Q: The target is a bacterial four helix bundle protein, or possibly one domain of it: MAQYEHLPIYKLTYDLLIRTMTATKDFPREYKYTLGQKMKDEIIELVVLIYKANSAVDKEQHIAMILERVQVIQLLMRLSHDMKILTRKHYAAIAEMTDSLARQAQGWQKSSGKRKPERDQVAANSGA

The starting binder is a nanobody, numbered sequentially along its chain: QVQLQQSGGGLVQAGGSLRLSCAASGRTSRILVRGWFRQAPGKEREFVGGIVLKLNFTTYADSVRGRFTISRDDAKATVYLQMNSLKPEDTAVYYCATLQRPPGSGRFQFERIWGQGTQVTVSS

Computed backbone of the complex, before any changes:
């Protein structure tokens, strides 16, 4: 039995990939191979990061990258919805999945014994 | 804690050009996406274009693709909307917007902040 395949976060990420493939299938051609492909590529990279984090002795860097990837995926999904090319039904399902992913990754981060400092506090007095 | 200040806009003849500006101030490091929306009288606010800052990835509504371009000046925390080949149907109040992470949130949630709006009127 492969340990990482039974992880809730792996199962959820796999389901997210399948849902995203379904949702992007009907994108207009101009967006399918740009925005749609970008969405799928980022989720595939997330699967790879989960595998690496599960296998690593020092998980902190990999979990931090997982959290960043989940945010990027959610931003791309929000843009697709704002553009009216991702349906309300697909967006709602995807948003629920990415929220659950973020919660699971944050829980994994805490159980590894570390919390990430909030980055915007460091850059609060610079314009860009 | 992010404020957006818009400038630009006005009256222009069809075929003309305008550039809108949107300067951000405050905790700009929380900003993840910068974008533009517009609202014509009696219509819903619609997406015009946006940029995912970390990816430098832009996308546009089909109605403006090829005519409008988003650019950024990170030193000024400002994004621009260059609008070319303007048509009467582009007449609207244009809003810049951000998606940002709320302060202190332990979850991935996004909050949207709006600029004050800028009238663009394109005459026949």
């Amino acid at each position: 039995m492969a340990q990482y395949e039974h992880l809730p976060i792996y199962k959820l990420t796999y389901d997210l990939l399948i849902r995203t493939m379904t949702a992007t299938k009907d994108f207009p051609r101009e967006y399918k191979y740009t925005l749609g492909q970008k969405m799928k590529d980022e989720i595939i990279e997330l699967v790879v990061l989960i595998y690496k984090a599960n296998s690593a002795v020092d998980k902190e860097q990999h979990i931090a990258m997982i959290l960043e990837r989940v945010q990027v995926i959610q931003l791309l999904m929000r843009l697709s919805h704002d553009m009216k090319i991702l349906t309300r039904k697909h967006y709602a399902a995807i948003a629920e999945m990415t929220d659950s992913l973020a919660r699971q990754a944050q829980g994994w981060q805490k159980s590894s014994g570390k919390r990430k400092p909030e980055r915007d506090q460091v850059a609060a007095n610079s314009g860009a | 804690q992010v404020q957006l200040q818009q400038s630009g806009g006005g009256l222009v003849q069809a075929g003309g050009s305008l550039r809108l500006s949107c300067a951000a101030s405050g905790r700009t490091s929380r900003i993840l996406v910068r974008g533009w929306f517009r609202q014509a009288p009696g219509k819903e606010r619609e997406f015009v274009g946006g940029i995912v800052l970390k990816l430098n990835f832009t996308t546009y509504a089909d109605s403006v693709r090829g005519r409008f371009t988003i650019s950024r000046d990170d030193a000024k925390a400002t994004v621009y909307l260059q609008m070319n080949s303007l048509k009467p149907e582009d007449t609207a109040v244009y809003y810049c917007a951000t998606l940002q992470r709320p302060p202190g949130s332990g979850r991935f949630q996004f909050e949207r902040i709006w600029g004050q709006g800028t009238q663009v009127t394109v005459s026949s």

Where do they meet?

A: Mostly along target helices, where hydrophobic Val72, Leu75, Leu76, Leu79 and Met83 lie among polar Glu68, Gln71, Gln74, Arg78 and Asp82. All structures and outcomes here come from prediction, with nothing measured. Each candidate mutates the nanobody and is compared with the parent sequence, the best so far.

Q: What happens with V33W in CDR1, T59R in CDR2 and G106F in CDR3?

A: Val33 contacts target Leu75, Thr59 meets Leu79 and Met83, and Gly106 has no stable partner. Computed binding drops sharply. No reliable pose emerges, so crowding by the larger side chains is only a guess.

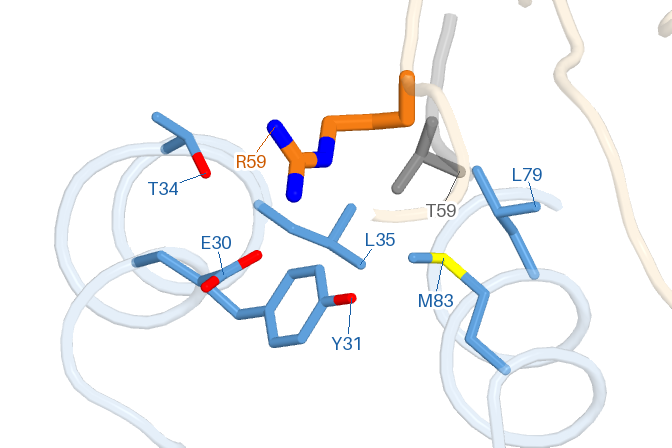
T59R near target Leu79 and Met83, with the old side chain gray, the new one orange and target residues blue. Only one of the repeated predictions is pictured each time, with dashes for its possible hydrogen bonds; the text counts only contacts that most of the models share.

Q: And L55I, in CDR2?

A: Leu55 rests against target Val72 and Leu76. Computed binding goes up greatly, making this the parent sequence. Ile55 keeps only Val72, so the contacts do not explain the gain.

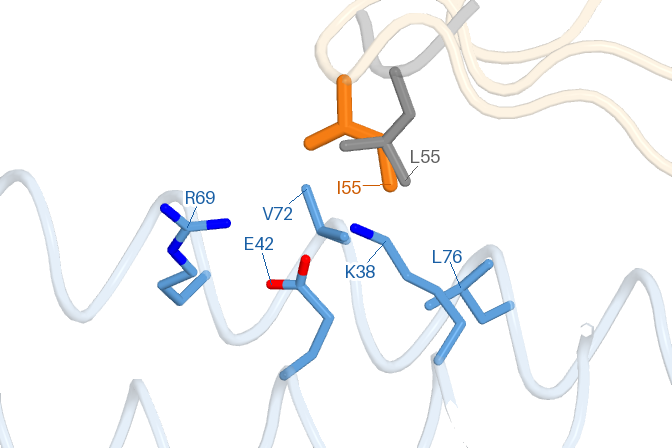
L55I near target Val72 and Leu76.

Q: What about F108Y, in CDR3?

A: Phe108 has no lasting target contact. The mutation is predicted to be tolerated, but is not kept. Tyr108 reaches target Gln74, apparently adding little.

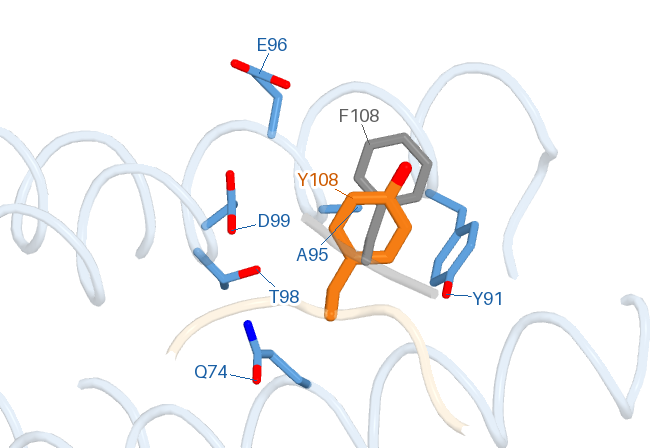
F108Y near target Gln74 and Asp99.

Q: How do F110V and R112K fare in CDR3?

A: Phe110 covers target Gln74 and Leu75, while Arg112 forms a salt bridge with Asp82 near the like-charged Arg78. The pair is predicted to be very damaging. Lys112 preserves the bridge, whereas Val110 only grazes target Leu75 and Arg78, suggesting the lost ring matters.

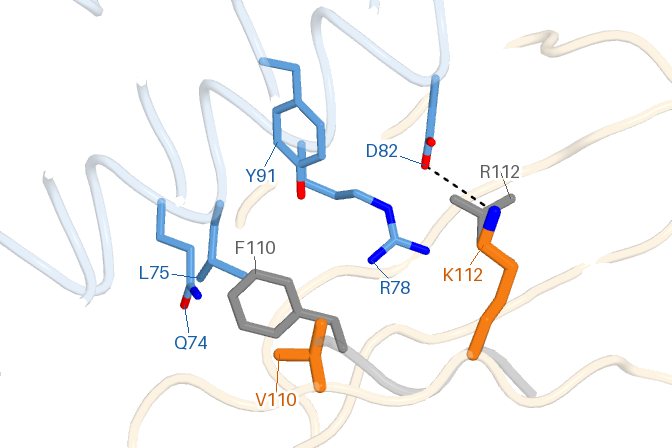
F110V and R112K near target Leu75, Arg78 and Asp82.

Q: And F110G alone?

A: This strips away the ring lying on target Gln74 and Leu75. Computed binding falls steeply. Gly110 makes a backbone hydrogen bond to target Arg78, which seemingly cannot replace that packing.

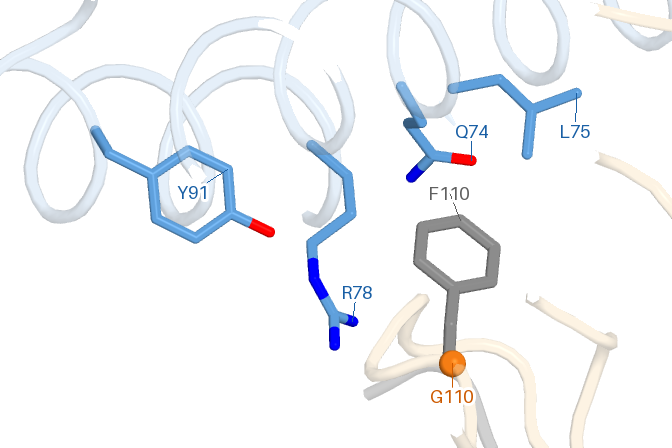
F110G near target Gln74, Leu75 and Arg78.

Q: What of L99Y with F110W, both in CDR3?

A: Leu99 leans on target Arg78, and Phe110 on Gln74 and Leu75. The combination is predicted to be advantageous and becomes the parent sequence. Tyr99 adds target Leu75 and a hydrogen bond to Asp82. Trp110 extends to target Gln71, hydrogen bonds to Gln74 and binds Arg78 through its backbone. Rings bearing polar groups plausibly suit this mixed surface, though neither mutation is isolated.

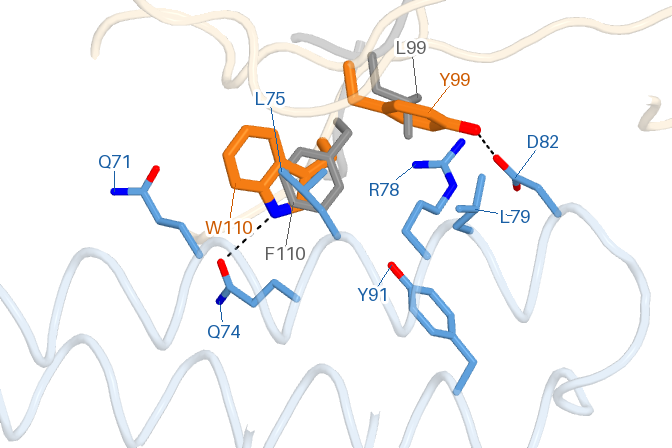
L99Y and F110W near target Gln74, Leu75, Arg78 and Asp82.

Q: How about Y99L with R112W?

A: Tyr99 and Arg112 both engage target Asp82, by hydrogen bond and salt bridge respectively. Computed binding goes far down. Leu99 retains only target Arg78, while Trp112 meets Leu79 and hydrogen bonds to Asp82. Losing the charge pairing, the tyrosine or both may be responsible.

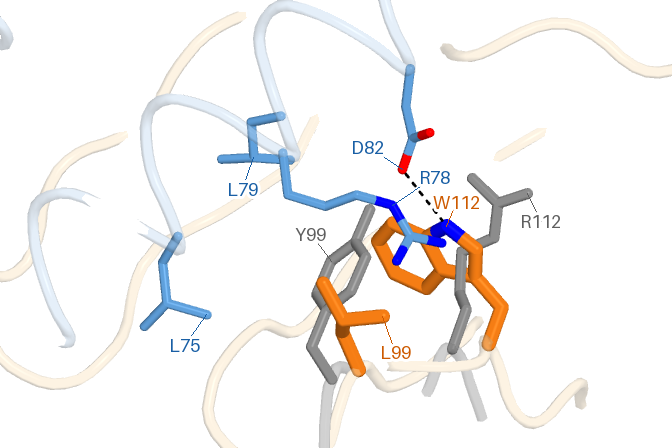
Y99L and R112W near target Arg78, Leu79 and Asp82.

Q: What does L32G do in CDR1?

A: Leu32 lies against target Gln71 and Leu75. Computed binding holds level, and the parent sequence stays. Gly32 hardly reaches the target, but neighboring Ile31 now meets target Glu68 and Gln71, perhaps compensating.

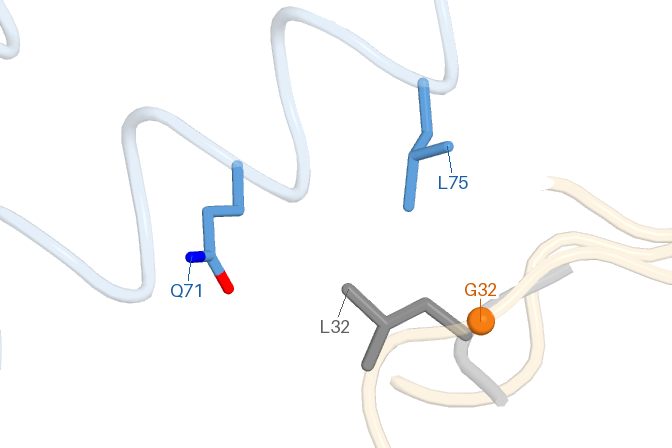
L32G near target Gln71 and Leu75.

Q: And L32S and V33I, with R107Y in CDR3?

A: Leu32 and Val33 share target Leu75, with Leu32 also on Gln71; Arg107 only brushes Asp99. Computed binding goes up, and all three mutations are carried forward. Ser32 largely lets go, Ile31 reaches target Glu68 and Gln71, and Ile33 adds Leu79. Tyr107 settles against target Leu67, Gln71 and Ala102, with a backbone hydrogen bond to Gln74. Broader packing probably helps, but the credit cannot be divided.

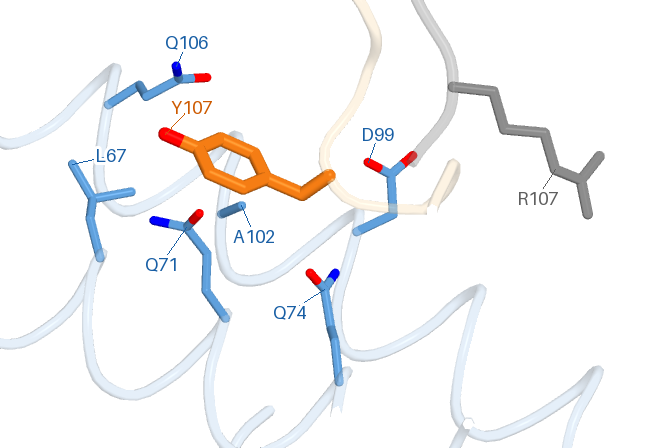
R107Y near target Leu67, Gln71 and Ala102, with the old binder overlaid on the new pose.

Q: What comes of I31V with I55L?

A: Ile31 touches target Glu68 and Gln71; Ile55 now touches Lys38, Val72 and Leu76. The pair is predicted to be tolerated, without being adopted. Both replacements keep those partners, and Leu55 adds target Glu42. Isoleucine's earlier advantage at 55 may therefore depend on context.

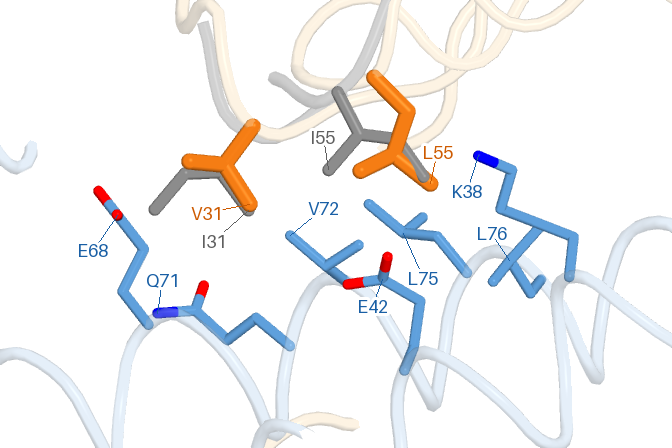
I31V and I55L near target Glu68, Gln71, Val72 and Leu76.

Q: What about F57G in CDR2, with G106T and F108L?

A: Phe57 nestles among target Thr34, Leu35, Lys38 and Leu76, Gly106 is free, and Phe108 now meets Asp99. Together they are predicted to be severely damaging. Gly57 just skims target Lys38, Thr106 skims Asp99, and Leu108 contacts Ala95 and Asp99. The space vacated by Phe57 is the likeliest cause, though not tested alone.

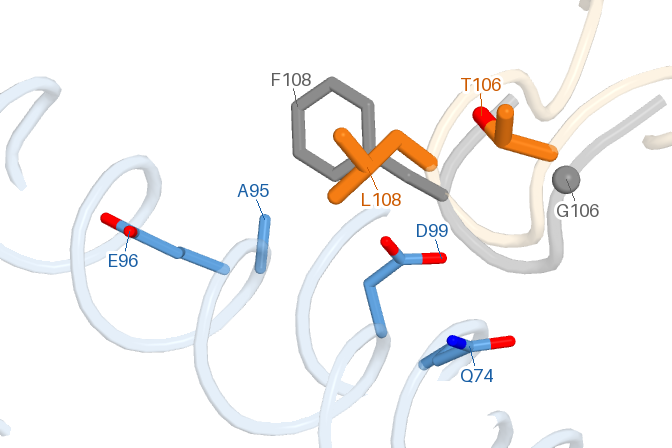
G106T and F108L near target Ala95 and Asp99.

Q: And W110S?

A: Trp110 spans target Gln71, Gln74 and Leu75, hydrogen bonding to Gln74. Computed binding goes down. Ser110 keeps only the backbone bond to target Arg78, again suggesting that this spot needs a broad ring.

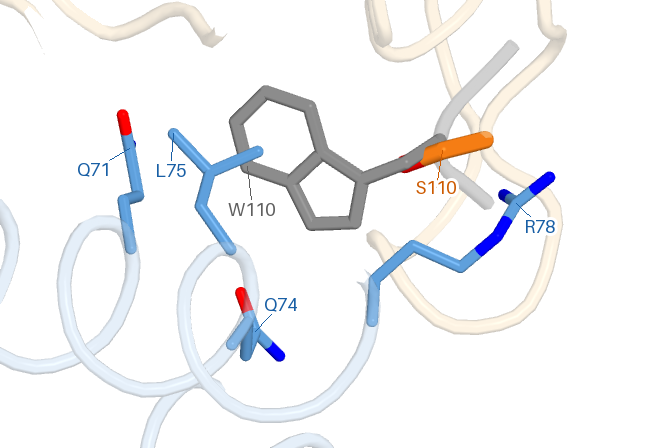
W110S near target Gln71, Gln74, Leu75 and Arg78.

Q: How do I31L and S32G fare?

A: Ile31 sits on target Glu68 and Gln71, while Ser32 scarcely reaches Leu75. A large drop in computed binding follows. Leu31 loses steady contact, and Gly32 remains marginal. Since glycine at 32 is tolerated in an earlier parent sequence, suspicion falls on leucine, which lacks the beta branching of isoleucine and valine.

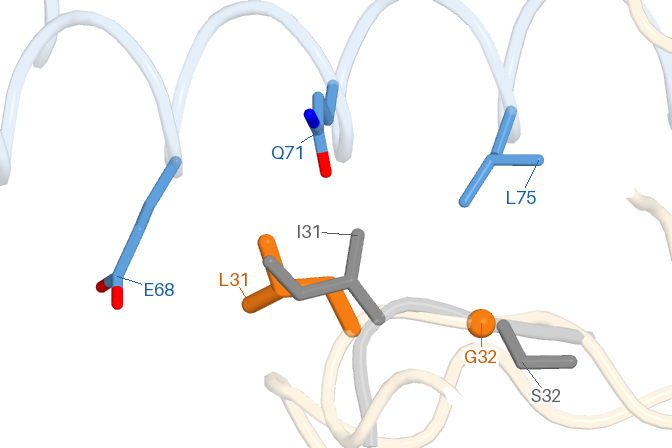
I31L and S32G near target Glu68, Gln71 and Leu75.

Q: What about S32G, G106K and W110Y?

A: Ser32 and Gly106 offer little contact, whereas Trp110 covers target Gln71, Gln74 and Leu75. The set is predicted to be damaging. Gly32 and Lys106 gain no partners. Tyr110 holds target Gln74 and Leu75 but loses Gln71 and the backbone bond to Arg78. The smaller ring may fit less well, although the other mutations could contribute.

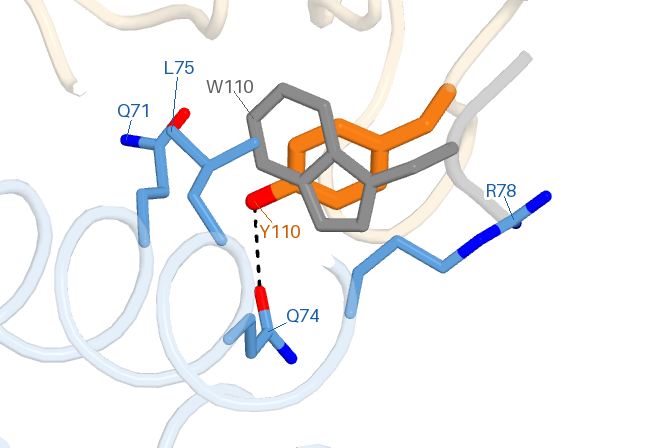
W110Y near target Gln71, Gln74, Leu75 and Arg78.

Q: And R101K, in CDR3?

A: Arg101 hydrogen bonds to target Gln71. Computed binding is essentially unchanged, so the parent sequence stands. Lys101 only grazes that glutamine and Tyr107 loosens, suggesting the bond is dispensable.

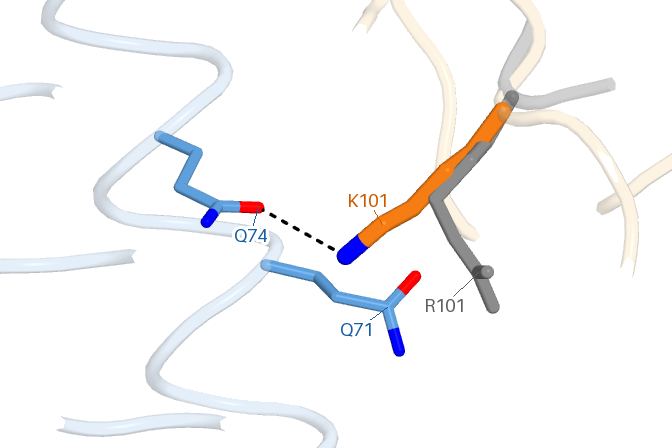
R101K near target Gln71 and Gln74.

Q: What of R101L with F108Y?

A: Arg101 bonds to target Gln71, and Phe108 rests on Asp99. This candidate is predicted to be tolerated but is not kept. Both new side chains touch the target only lightly, so these positions seem permissive.

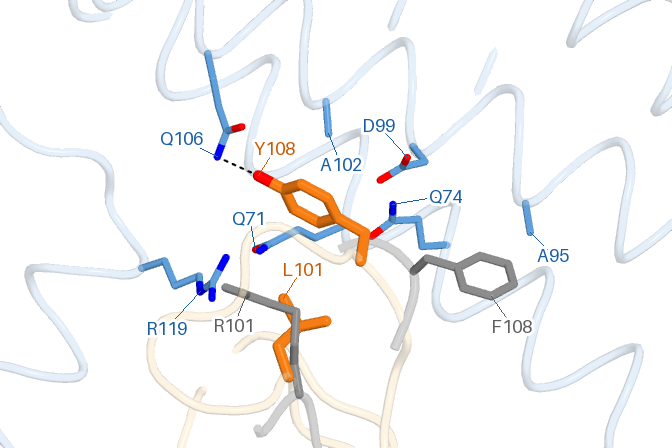
R101L and F108Y near target Gln71, Gln74 and Asp99.

Q: And Y99K with R112G?

A: Tyr99 lies across target Arg78 and hydrogen bonds to Asp82, which also pairs with Arg112. Computed binding goes down heavily. Gly112 loses contact, and Lys99 puts positive charge against target Arg78. Abandoning target Asp82 probably hurts, and repulsion may add to it.

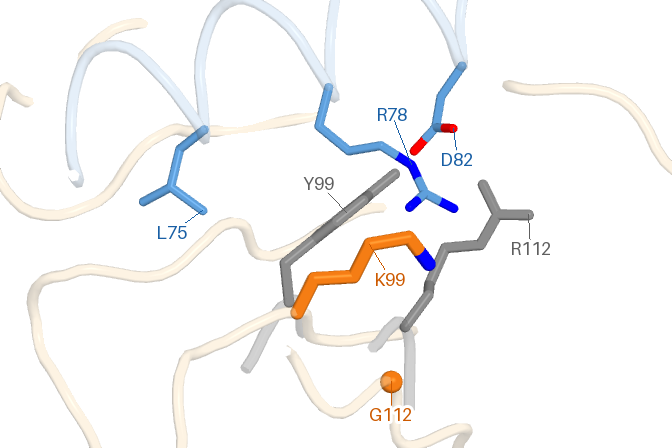
Y99K and R112G near target Arg78 and Asp82.

Q: Which design is best overall?

A: The one carrying L32S, V33I, L55I, L99Y, R107Y and F110W. Its computed binding is far above the start, and its interface is confidently predicted.

Its sequence is: QVQLQQSGGGLVQAGGSLRLSCAASGRTSRISIRGWFRQAPGKEREFVGGIVLKINFTTYADSVRGRFTISRDDAKATVYLQMNSLKPEDTAVYYCATYQRPPGSGYFQWERIWGQGTQVTVSS

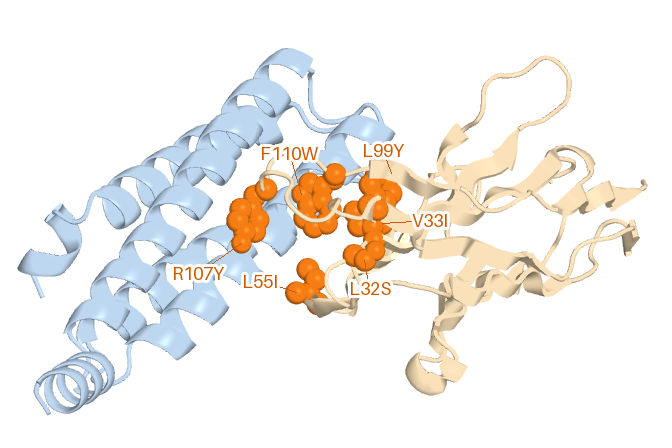
The final complex, target pale blue and nanobody pale orange, with mutated side chains as orange spheres.

Q: What does this target want from a binder?

A: The predictions favor hydrophobic cover for the target's exposed leucines, supplied by nanobody Ile33, Ile55 and Phe57, with framework Phe47 and CDR2 Thr59 over target Leu79 and Met83. They favor a large aromatic at 110, with tryptophan in the best design, against target Gln74 and Leu75. With less certainty, because these positions change in groups, they favor Tyr99 and a positive residue at 112 facing target Asp82, tyrosine at 107, and a beta-branched residue at 31. Positions 32, 101 and 108 appear more forgiving.

The predictions argue against small residues at 110 and, more tentatively, against glycine at 57, leucine at 31, giving up the bonds to target Asp82, or adding bulk at 33, 59 and 106 together.